# Antibody recognition of a HicB family antitoxin

The target was a type II toxin-antitoxin system HicB family antitoxin from Eubacteriales, possibly a single domain of it.

Target sequence: MQELKVTVEIREENEWFVAVCEEYNLSVKGLTIEDALTELQRKLHEYLEDEQLSVNVSITFMIKMPV

Starting antibody Fv, its heavy (HC) and light (LC) chains each numbered sequentially: VH: QVQLQESGPGLVKPSETLSLTCTVSGGSISGEIYYWGWIRQPPGKGLEWIGSIYQSGSTRYNPSLKSRVTISVDTSKNQFSLKMNSMTAADTAVYYCARLPIQYIGDDDDDPPPLEEYWGQGTLVTVSS VL: QSALTQPPSVSGAPGQRVAISCTGSSANIGRGVFVHWYQQLPRTAPKLLIYGNSRRASGVPDRFSGSQSGTSASLVITGLQPEDEADYFCQSFDLSLKAFVFGTGTKVTVL

Folding the sequences together gives this model.
């Protein structure tokens, strides 16, 4: 199992939370931060299905809040 | 309505540095989830992405240009800029600034919100001795 | 840097259907990376036409449609009009390079 660390910025927009992963050109909306991060994790696992790296990947989010 | 406008010299000598600025009006660089990018188009040819900056200051560059490109943002002036070193005749092109999309995942994977992109009018940069 | 492959040109008479292919790889079209399409009229900046594979940008007529399957995407123009004569570019994000990539471009000619 490999660990991938990605930086994620959490933004609150209207009544939603948006998780922004600029490294992979993704932003994901959720009603809670946990919902947004869960969907982001799902999408990143889908992206990381590379033939050369077809192993289980553990994703660790490095959370940033904008000031 | 958001508008982007390039400014900078139209003529650059070989080996010198191109410096362009994009001024954003009608919207805020820091208020939106978009990349702010530079794209160029040699006369009669296709589009080439140079690089982009996210409002956090995080940058991405075209690998073929990365060694000589710097993109920066000044949120207090609502501007972002391009510097490209060691210009050659092959760098002659129309240079565009643009607000580029971040892939957005909403309720489901296939339901993105309406997306509005904005491009500047472009500025021709000629590299000639 | 890799580019997405498009035919150099396609043509059709007014009222006909034309299709423009955009061929990439698993790193830039497959695996749910969205494809966007731009229309570039002569001597103007590109304008967003289709985003998120199939969504029309504001003000774009419904004769323009986009789709994605496997590692390719397609832009279809039905009921071709003289004002559709332009260059068309696809665009995506390459996951391996972590870079935006544009298609090679297609000139649409209305006969």
């Amino acid at each position: 199992m490999q660990e991938l660390k990605v930086t994620v910025e959490i933004r609150e927009e209207n009544e939603w939370f948006v998780a922004v992963c600029e490294e992979y050109n993704l932003s994901v909306k959720g009603l809670t931060i946990e919902d947004a991060l869960t969907e982001l994790q799902r999408k990143l696992h889908e992206y990381l299905e590379d033939e050369q790296l077809s192993v289980n990947v553990s994703i660790t989010f490095m959370i940033k809040m904008p000031v | 309505q958001v508008q982007l406008q390039e400014s900078g010299p139209g003529l650059v000598k070989p080996s010198e540095t191109l410096s362009l600025t994009c001024t954003v009006s009608g919207g805020s660089i820091s208020g939106e989830i978009y990349y702010w990018g530079w794209i160029r188009q040699p006369p009669g040819k296709g589009l080439e992405w140079i690089g982009s900056i996210y409002q956090s200051g995080s940058t991405r560059y075209n690998p073929s240009l990365k060694s000589r490109v710097t993109i920066s943002v000044d949120t207090s002036k609502n501007q972002f800029s391009l510097k490209m070193n060691s210009m050659t005749a092959a760098d002659t092109a129309v240079y565009y600034c643009a607000r580029l999309p971040i892939q957005y995942i909403g309720d489901d994977d296939d339901d993105p919100p309406p997306l509005e992109e904005y491009w500047g009018q472009g500025t021709l940069v000629t590299v000639s001795s | 840097q890799s580019a997405l492959t498009q035919p150099p040109s396609v043509s059709g008479a007014p009222g006909q259907r034309v299709a423009i292919s955009c061929t990439g790889s698993s790193a830039n079209i497959g695996r749910g990376v969205f494809v966007h399409w731009y229309q570039q009229l002569p001597r103007t900046a590109p304008k967003l036409l289709i985003y998120g594979n199939s969504r029309r940008a504001s003000g774009v007529p419904d004769r323009f449609s986009g789709s994605q399957s496997g590692t390719s995407a397609s832009l279809v123009i039905t009921g071709l009009q003289p004002e559709d004569e332009a260059d068309y570019f696809c665009q995506s994000f390459d996951l391996s390079l972590k870079a935006f990539v544009f298609g090679t471009g297609t000139k649409v000619t209305v006969l």

All structures here were computed rather than measured, so every effect on binding is a prediction.

## The loops facing target Y24 and N25

The first design made the edit LC F93I in CDR-L3, where the phenylalanine had rested against target Y24 and N25. The variant was predicted to bind far worse than its parent, the starting antibody, and was dropped. No reliable bound arrangement emerged. Isoleucine is hydrophobic but branched and shorter, and probably could not replace the flat ring.

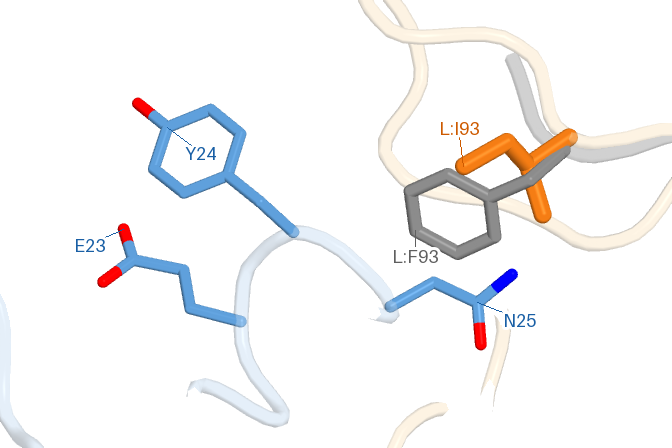
LC F93I overlaid on the parent's pose near target E23, Y24 and N25, with the old side chain gray, the new one orange and the target blue. Only one of the repeated predictions is pictured each time, with dashes for its possible hydrogen bonds; the text goes by what most predictions agree on, which may be fewer bonds.

The next design combined HC Y54S/Y104N with LC F93Y. HC Y54 had hydrogen-bonded to target E9 and touched V20 and E22, HC Y104 had lain against target K29, and LC F93 against Y24 and N25. Carrying these edits, the antibody was expected to attach much less firmly. The model could not place it with confidence. Losing two large rings may have cost too much surface, although the added hydroxyl on LC 93 could also have interfered.

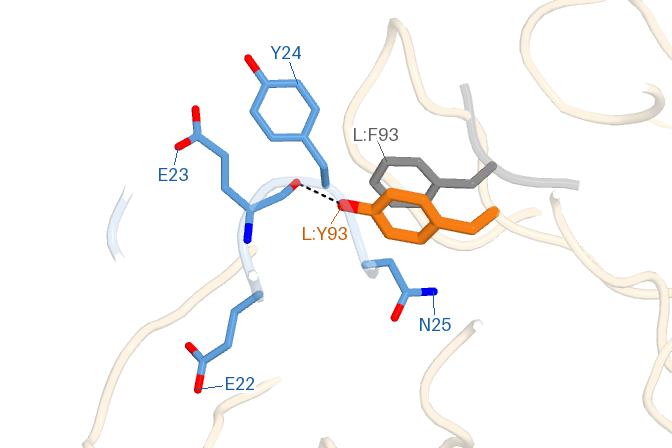
LC F93Y beside target E22, E23, Y24 and N25.

HC Q103E and LC L95D introduced two acids. HC Q103, in CDR-H3, had paired its backbone with target N25 and S27 and hydrogen-bonded to Y47, which LC L95 also touched. The predicted change in binding was a large decrease. Again the complex had no dependable geometry. Burying charge beside the tyrosine could have been costly, but the two edits were not separated.

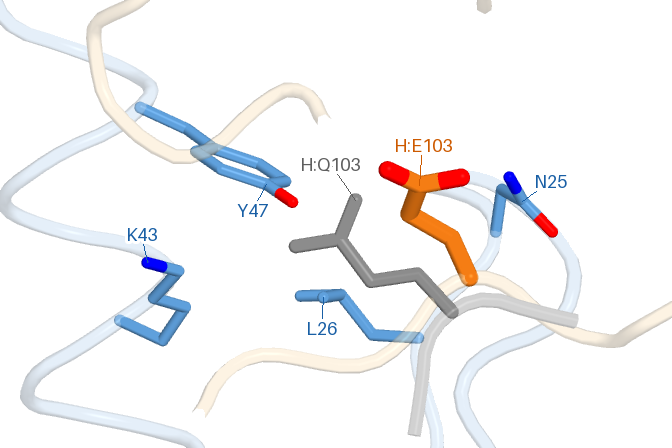
HC Q103E overlaid on the parent's pose near target N25, L26, K43 and Y47.

## The target's sheet and its surroundings

HC I33L/Q55R/Y104R altered all three heavy-chain CDRs. HC I33 had covered target R11, V18 and V20, HC Q55 had only grazed E9 and R11, and HC Y104 had touched K29. Considered together, these edits improved predicted binding, and the design became the parent. HC R55 formed a salt bridge with target E9, despite lying near the positive R11. HC R104 formed another with target E13 and lay across V18 and S27, while HC L33 kept R11 and V20. Pairing arginines with the sheet's glutamates plausibly drove the gain, though no edit was tested alone.

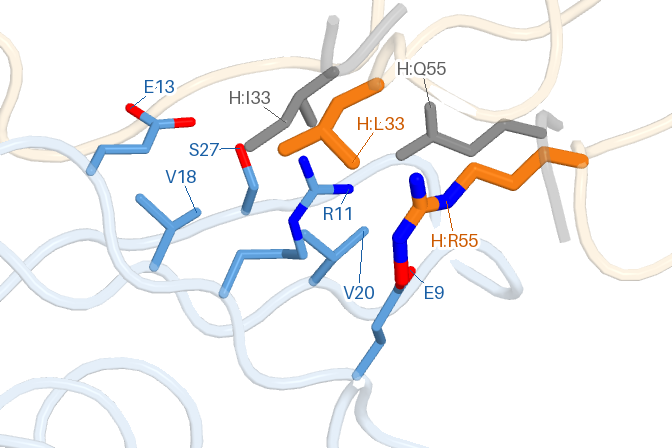
HC I33L/Q55R with target E9, R11, E13, V18 and V20.

LC R31K shortened a CDR-L1 arginine that had touched target Y47, formed a salt bridge with D50 and hydrogen-bonded to the backbone of E49. With lysine in place, the target was predicted to be engaged about as well as by the parent, which was retained. The lysine still touched Y47 and D50 but made neither polar bond, suggesting that those bonds contributed little.

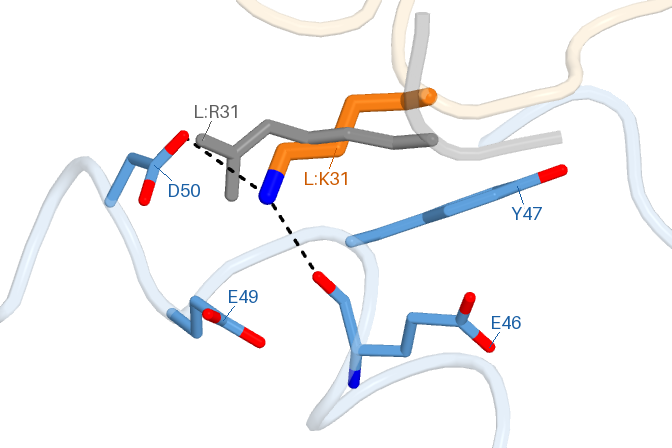
LC R31K beside target Y47, E49 and D50.

In HC S58T/Q103D, the serine had hydrogen-bonded to target E22, and the glutamine to Y47 and, through its backbone, to N25 and S27. Under these edits, computed affinity went up, and the design became the parent. HC T58 scarcely reached target E22. HC D103 gave up the bond to Y47 but added one to N25 and stayed paired with the S27 backbone, while the backbone of LC G32 gained a bond to target K43. The short aspartate may have fitted N25 well, although the threonine's share was unknown. An acid at HC 103 was evidently not harmful in itself.

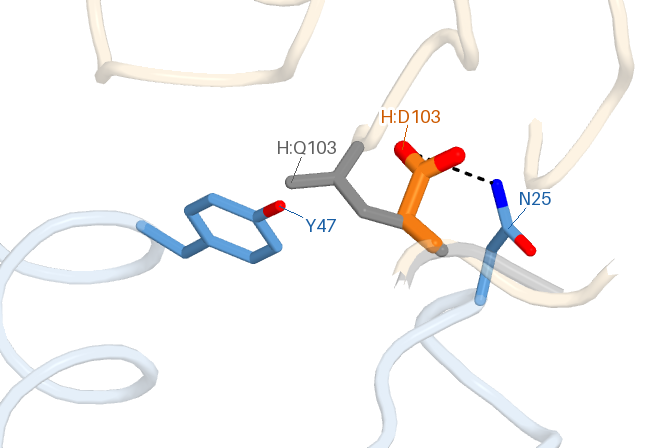
HC Q103D beside target N25 and Y47.

## CDR-L3 and the target's helix

HC D107S was paired with LC L95E. The aspartate had made no lasting contact with the target, whereas the leucine had leaned on target Y47. The variant was modelled as a far weaker binder and was set aside. It yielded no trustworthy complex. Both designs with an acid at LC 95 had now fared badly, hinting that the site disfavored negative charge, though each carried a second edit.

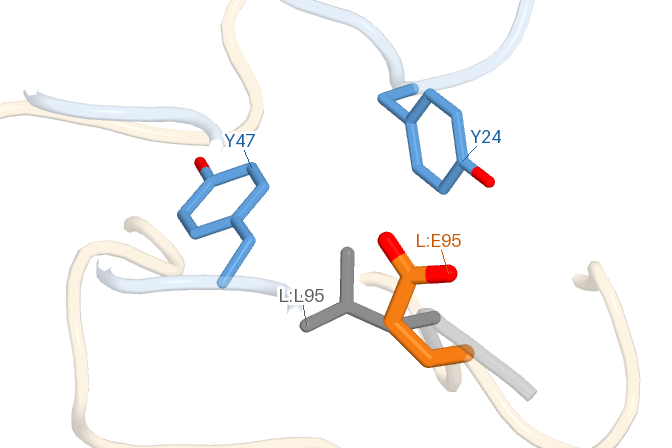
LC L95E overlaid on the parent's pose near target Y24 and Y47.

LC F93L returned to the ring lying against target Y24 and N25. Carrying leucine there, the antibody was predicted to hold the target much less firmly. Its position on the target became uncertain. Since neither leucine nor isoleucine could stand in, the phenyl ring's shape seemed to matter beyond its hydrophobicity.

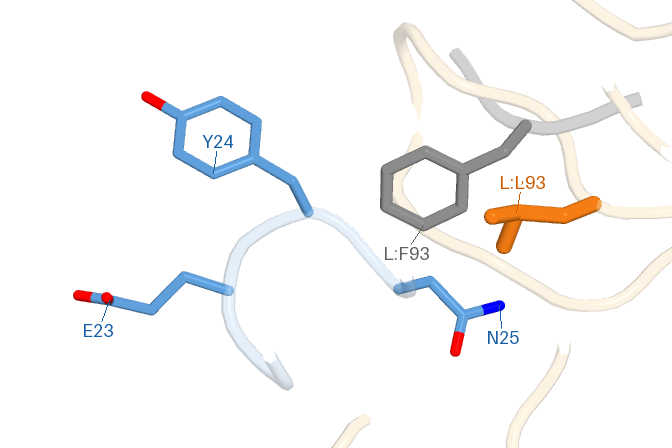
LC F93L beside target E23, Y24 and N25.

The following design joined HC R55Y/I105D to LC G32A. HC R55 had bridged to target E9, HC I105 had touched L26 and K43 while pairing its backbone with S27 and K29, and LC G32 had bonded to K43. The predicted change in binding was essentially none, so the parent stayed. HC Y55 hydrogen-bonded to target E9, and LC A32 met Y47. HC D105 formed a salt bridge with target K43 but sat near the negative E39 and lost L26 and the K29 pairing. Gains and losses may have cancelled.

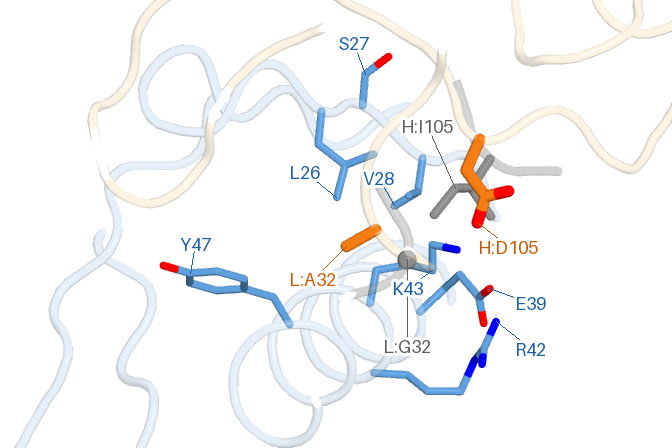
HC I105D and LC G32A among target L26, S27, E39, K43 and Y47.

HC R104A accompanied LC F93W/L95Y. The arginine had lain on target V18 and hydrogen-bonded to S27, LC F93 had touched Y24 and N25, and LC L95 had touched Y47. Taken as a set, the edits greatly worsened predicted binding. The antibody shifted on the target, and HC A104 hardly reached S27. LC W93 kept only target N25, while LC Y95 stayed on Y47 and bonded to the Y24 and N25 backbone. The larger rings may have displaced the antibody just as the arginine's support was removed.

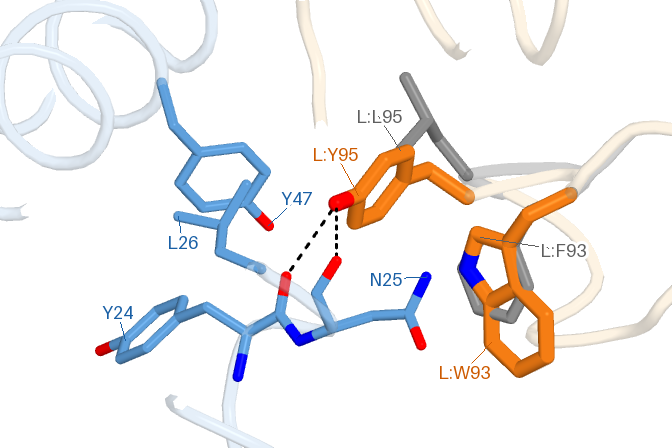
LC F93W/L95Y near target Y24, N25 and Y47, with the parent overlaid on the new pose.

## Around target E22, E23 and K43

In HC Y35G/R60H/P113G, the tyrosine had touched target N25 and bonded to the E22 backbone, the arginine had bridged to E22, and the proline had no regular contact. With these edits in place, the target was engaged as well as by the parent in the prediction, and they were not kept. Neither glycine held the target, and HC H60 bonded to the backbone of target E23. New hydrogen bonds from HC S56 and T58 to target E22, and from HC Y54 to N25, may have compensated.

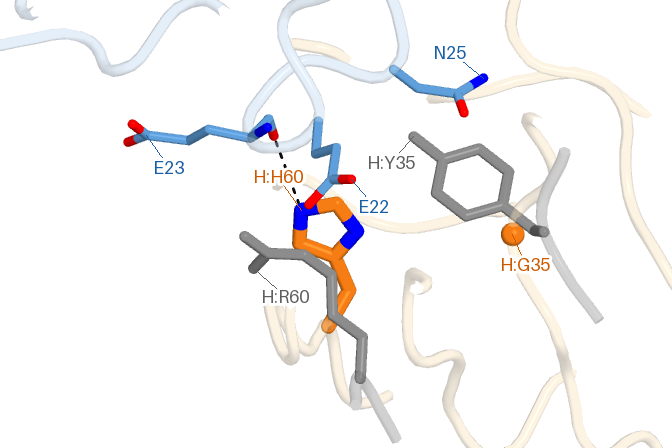
HC Y35G/R60H beside target E22, E23 and N25.

HC I102S/I105E came with LC G32F. HC I102 had covered target N25 and L26, HC I105 had touched L26 and K43, and the LC G32 backbone had bonded to K43. Under these edits, predicted affinity fell sharply. HC S102 only brushed target N25. HC E105 kept its backbone pairing and bridged to target K43, while LC F32 spread over E46, Y47, D50 and E51. Neither heavy-chain position still touched target L26, a plausible cause, though the bulky new ring could also have contributed.

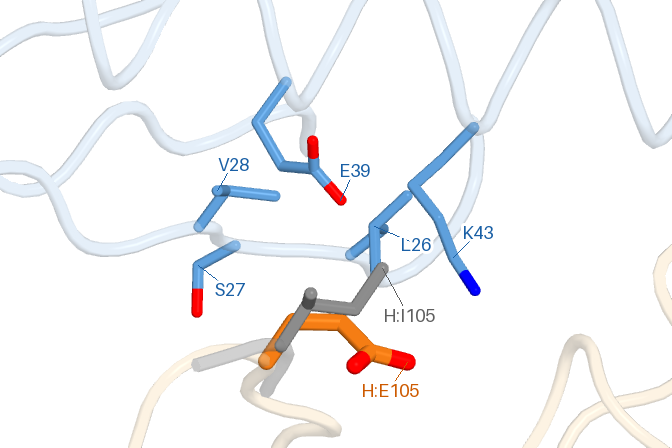
HC I105E among target L26, S27, V28, E39 and K43.

LC K98E reversed the charge of a CDR-L3 lysine that had lain along target E23 and Y24 and formed a salt bridge with E23. The variant was predicted to bind far worse and was discarded. The glutamate made no lasting contact, and HC D103 and R104 lost some of their hold on target N25 and V18. Repulsion from the target's acidic loop probably unsettled the wider interface.

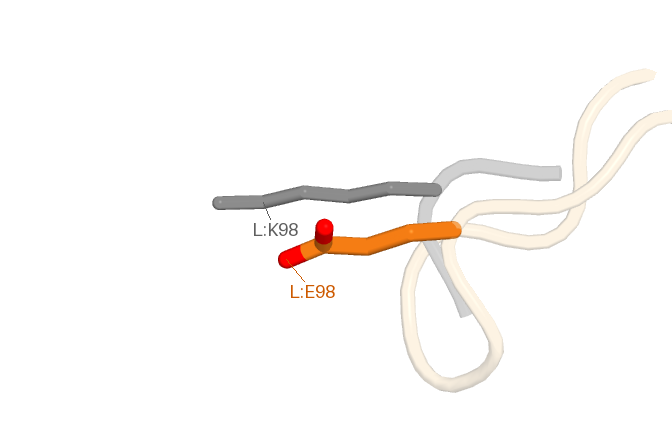
LC K98E with the parent overlaid on the new pose and no target residue close enough to draw.

HC R60K was combined with LC R31Y/G32D. HC R60 had bridged to target E22, LC R31 had touched Y47, and LC G32 had bonded to K43. Carrying the three edits, the antibody was expected to attach far less firmly. HC K60 bonded to the backbone of target E23, LC Y31 moved to E46, and LC D32 bridged to K43. These contacts did not clearly explain the loss, since the E22 bridge had been given up before without a net cost.

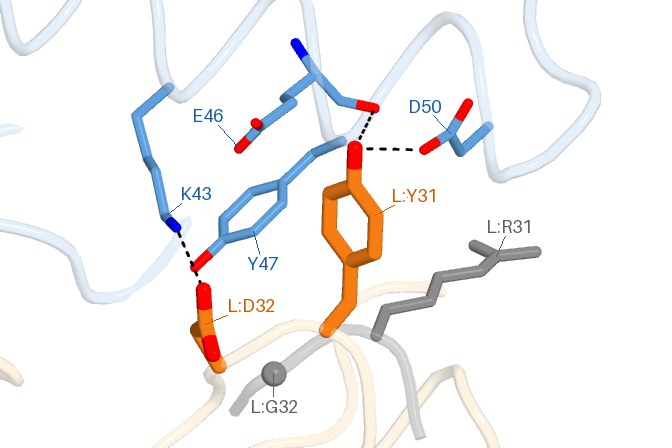
LC R31Y/G32D near target K43, E46, Y47 and D50, with the parent overlaid on the new pose.

## CDR-H3 and CDR-L1

HC R104Y/I105L/P113I lay wholly within CDR-H3. The arginine had held target V18 and S27, the isoleucine had touched L26 and K43 and paired with the S27 and K29 backbone, and the proline had no regular contact. The computed change in binding was a steep decrease. HC Y104 merely grazed target N25, and HC I113 reached V18. HC L105 kept target L26 and bonded to K43 but lost both backbone pairings, suggesting that the loop had slipped from the strand's edge.

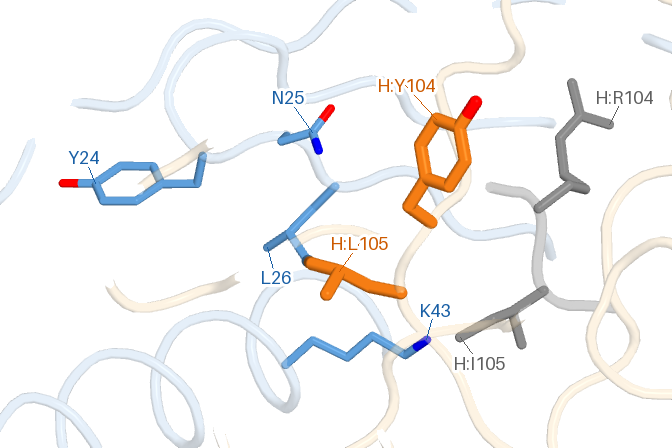
HC R104Y/I105L near target N25, L26 and K43, with the parent overlaid on the new pose.

LC V33D put an acid where a valine had nestled against target Y47. Considered on its own, this edit made predicted binding much worse. The aspartate hydrogen-bonded to target N25 instead, while LC R31 lost Y47 and LC G32 lost K43. One new polar bond apparently could not repay the loosening of CDR-L1 from the helix.

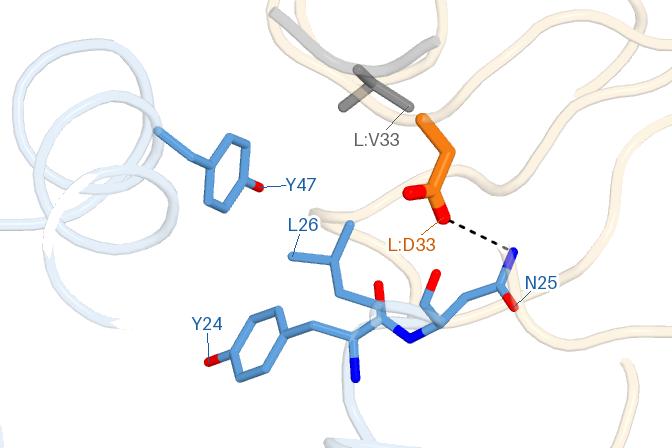
LC V33D among target Y24, N25, L26 and Y47.

HC L100I changed a CDR-H3 leucine that had no persistent contact with the target. With isoleucine in place, the target was predicted to be engaged better than by the parent, and the edit was kept. The new residue made no steady contact either, so contacts did not explain the gain. Its branching may have steadied the loop from within.

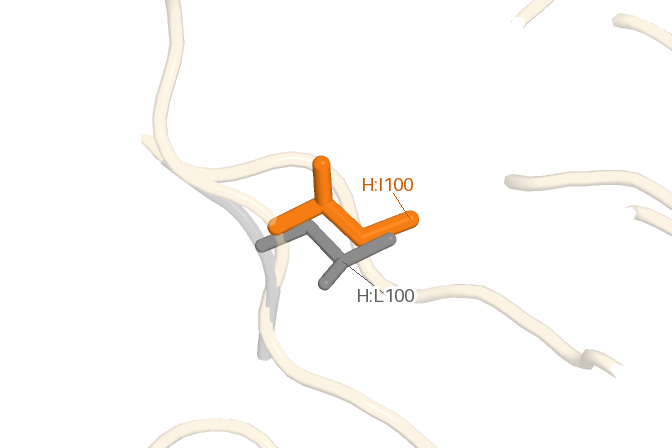
HC L100I, with no target residue close enough to draw.

## The interface as a whole

The best design carried HC I33L/Q55R/S58T/L100I/Q103D/Y104R and the original light chain. It was predicted to bind far better than the starting antibody, with a confidently modelled interface.

Final sequence: VH: QVQLQESGPGLVKPSETLSLTCTVSGGSISGELYYWGWIRQPPGKGLEWIGSIYRSGTTRYNPSLKSRVTISVDTSKNQFSLKMNSMTAADTAVYYCARIPIDRIGDDDDDPPPLEEYWGQGTLVTVSS VL: QSALTQPPSVSGAPGQRVAISCTGSSANIGRGVFVHWYQQLPRTAPKLLIYGNSRRASGVPDRFSGSQSGTSASLVITGLQPEDEADYFCQSFDLSLKAFVFGTGTKVTVL

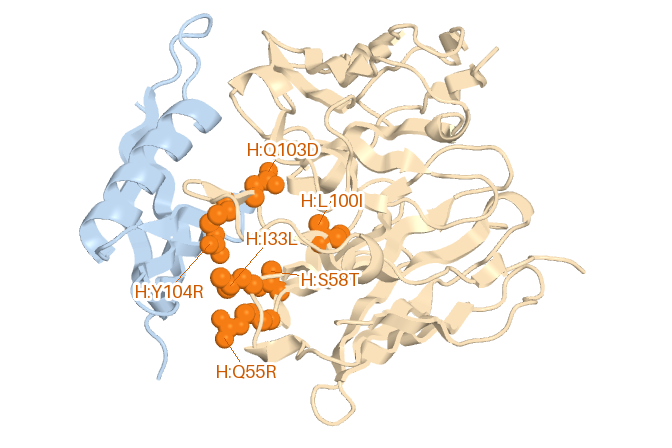
The final complex, with the target pale blue, the antibody pale orange and the changed side chains as orange spheres.

The predictions favored a CDR-H3 laid along the target's strand from N25 to K29. HC D103 bonded to target N25, HC I102 and I105 covered L26, and the backbones of HC 103 and 105 paired with the strand. Isoleucine was preferred to leucine at HC 100. On the target's sheet, arginines at HC 55 and 104 met E9 and E13, with HC L33 over V20, although these were favored only as a group.

On the light chain, the predictions favored phenylalanine at LC 93 against target Y24 and N25, a positive side chain at LC 98 facing E23, and nonpolar residues at LC 33 and probably LC 95 against Y47. LC 31 accepted either arginine or lysine.

The changes to avoid, by these predictions, were aliphatic replacements for LC F93, acids at LC 33, LC 98 and probably LC 95, and combinations that uncovered target L26 or undid the backbone pairing. No design that added a salt bridge to target K43 improved predicted binding.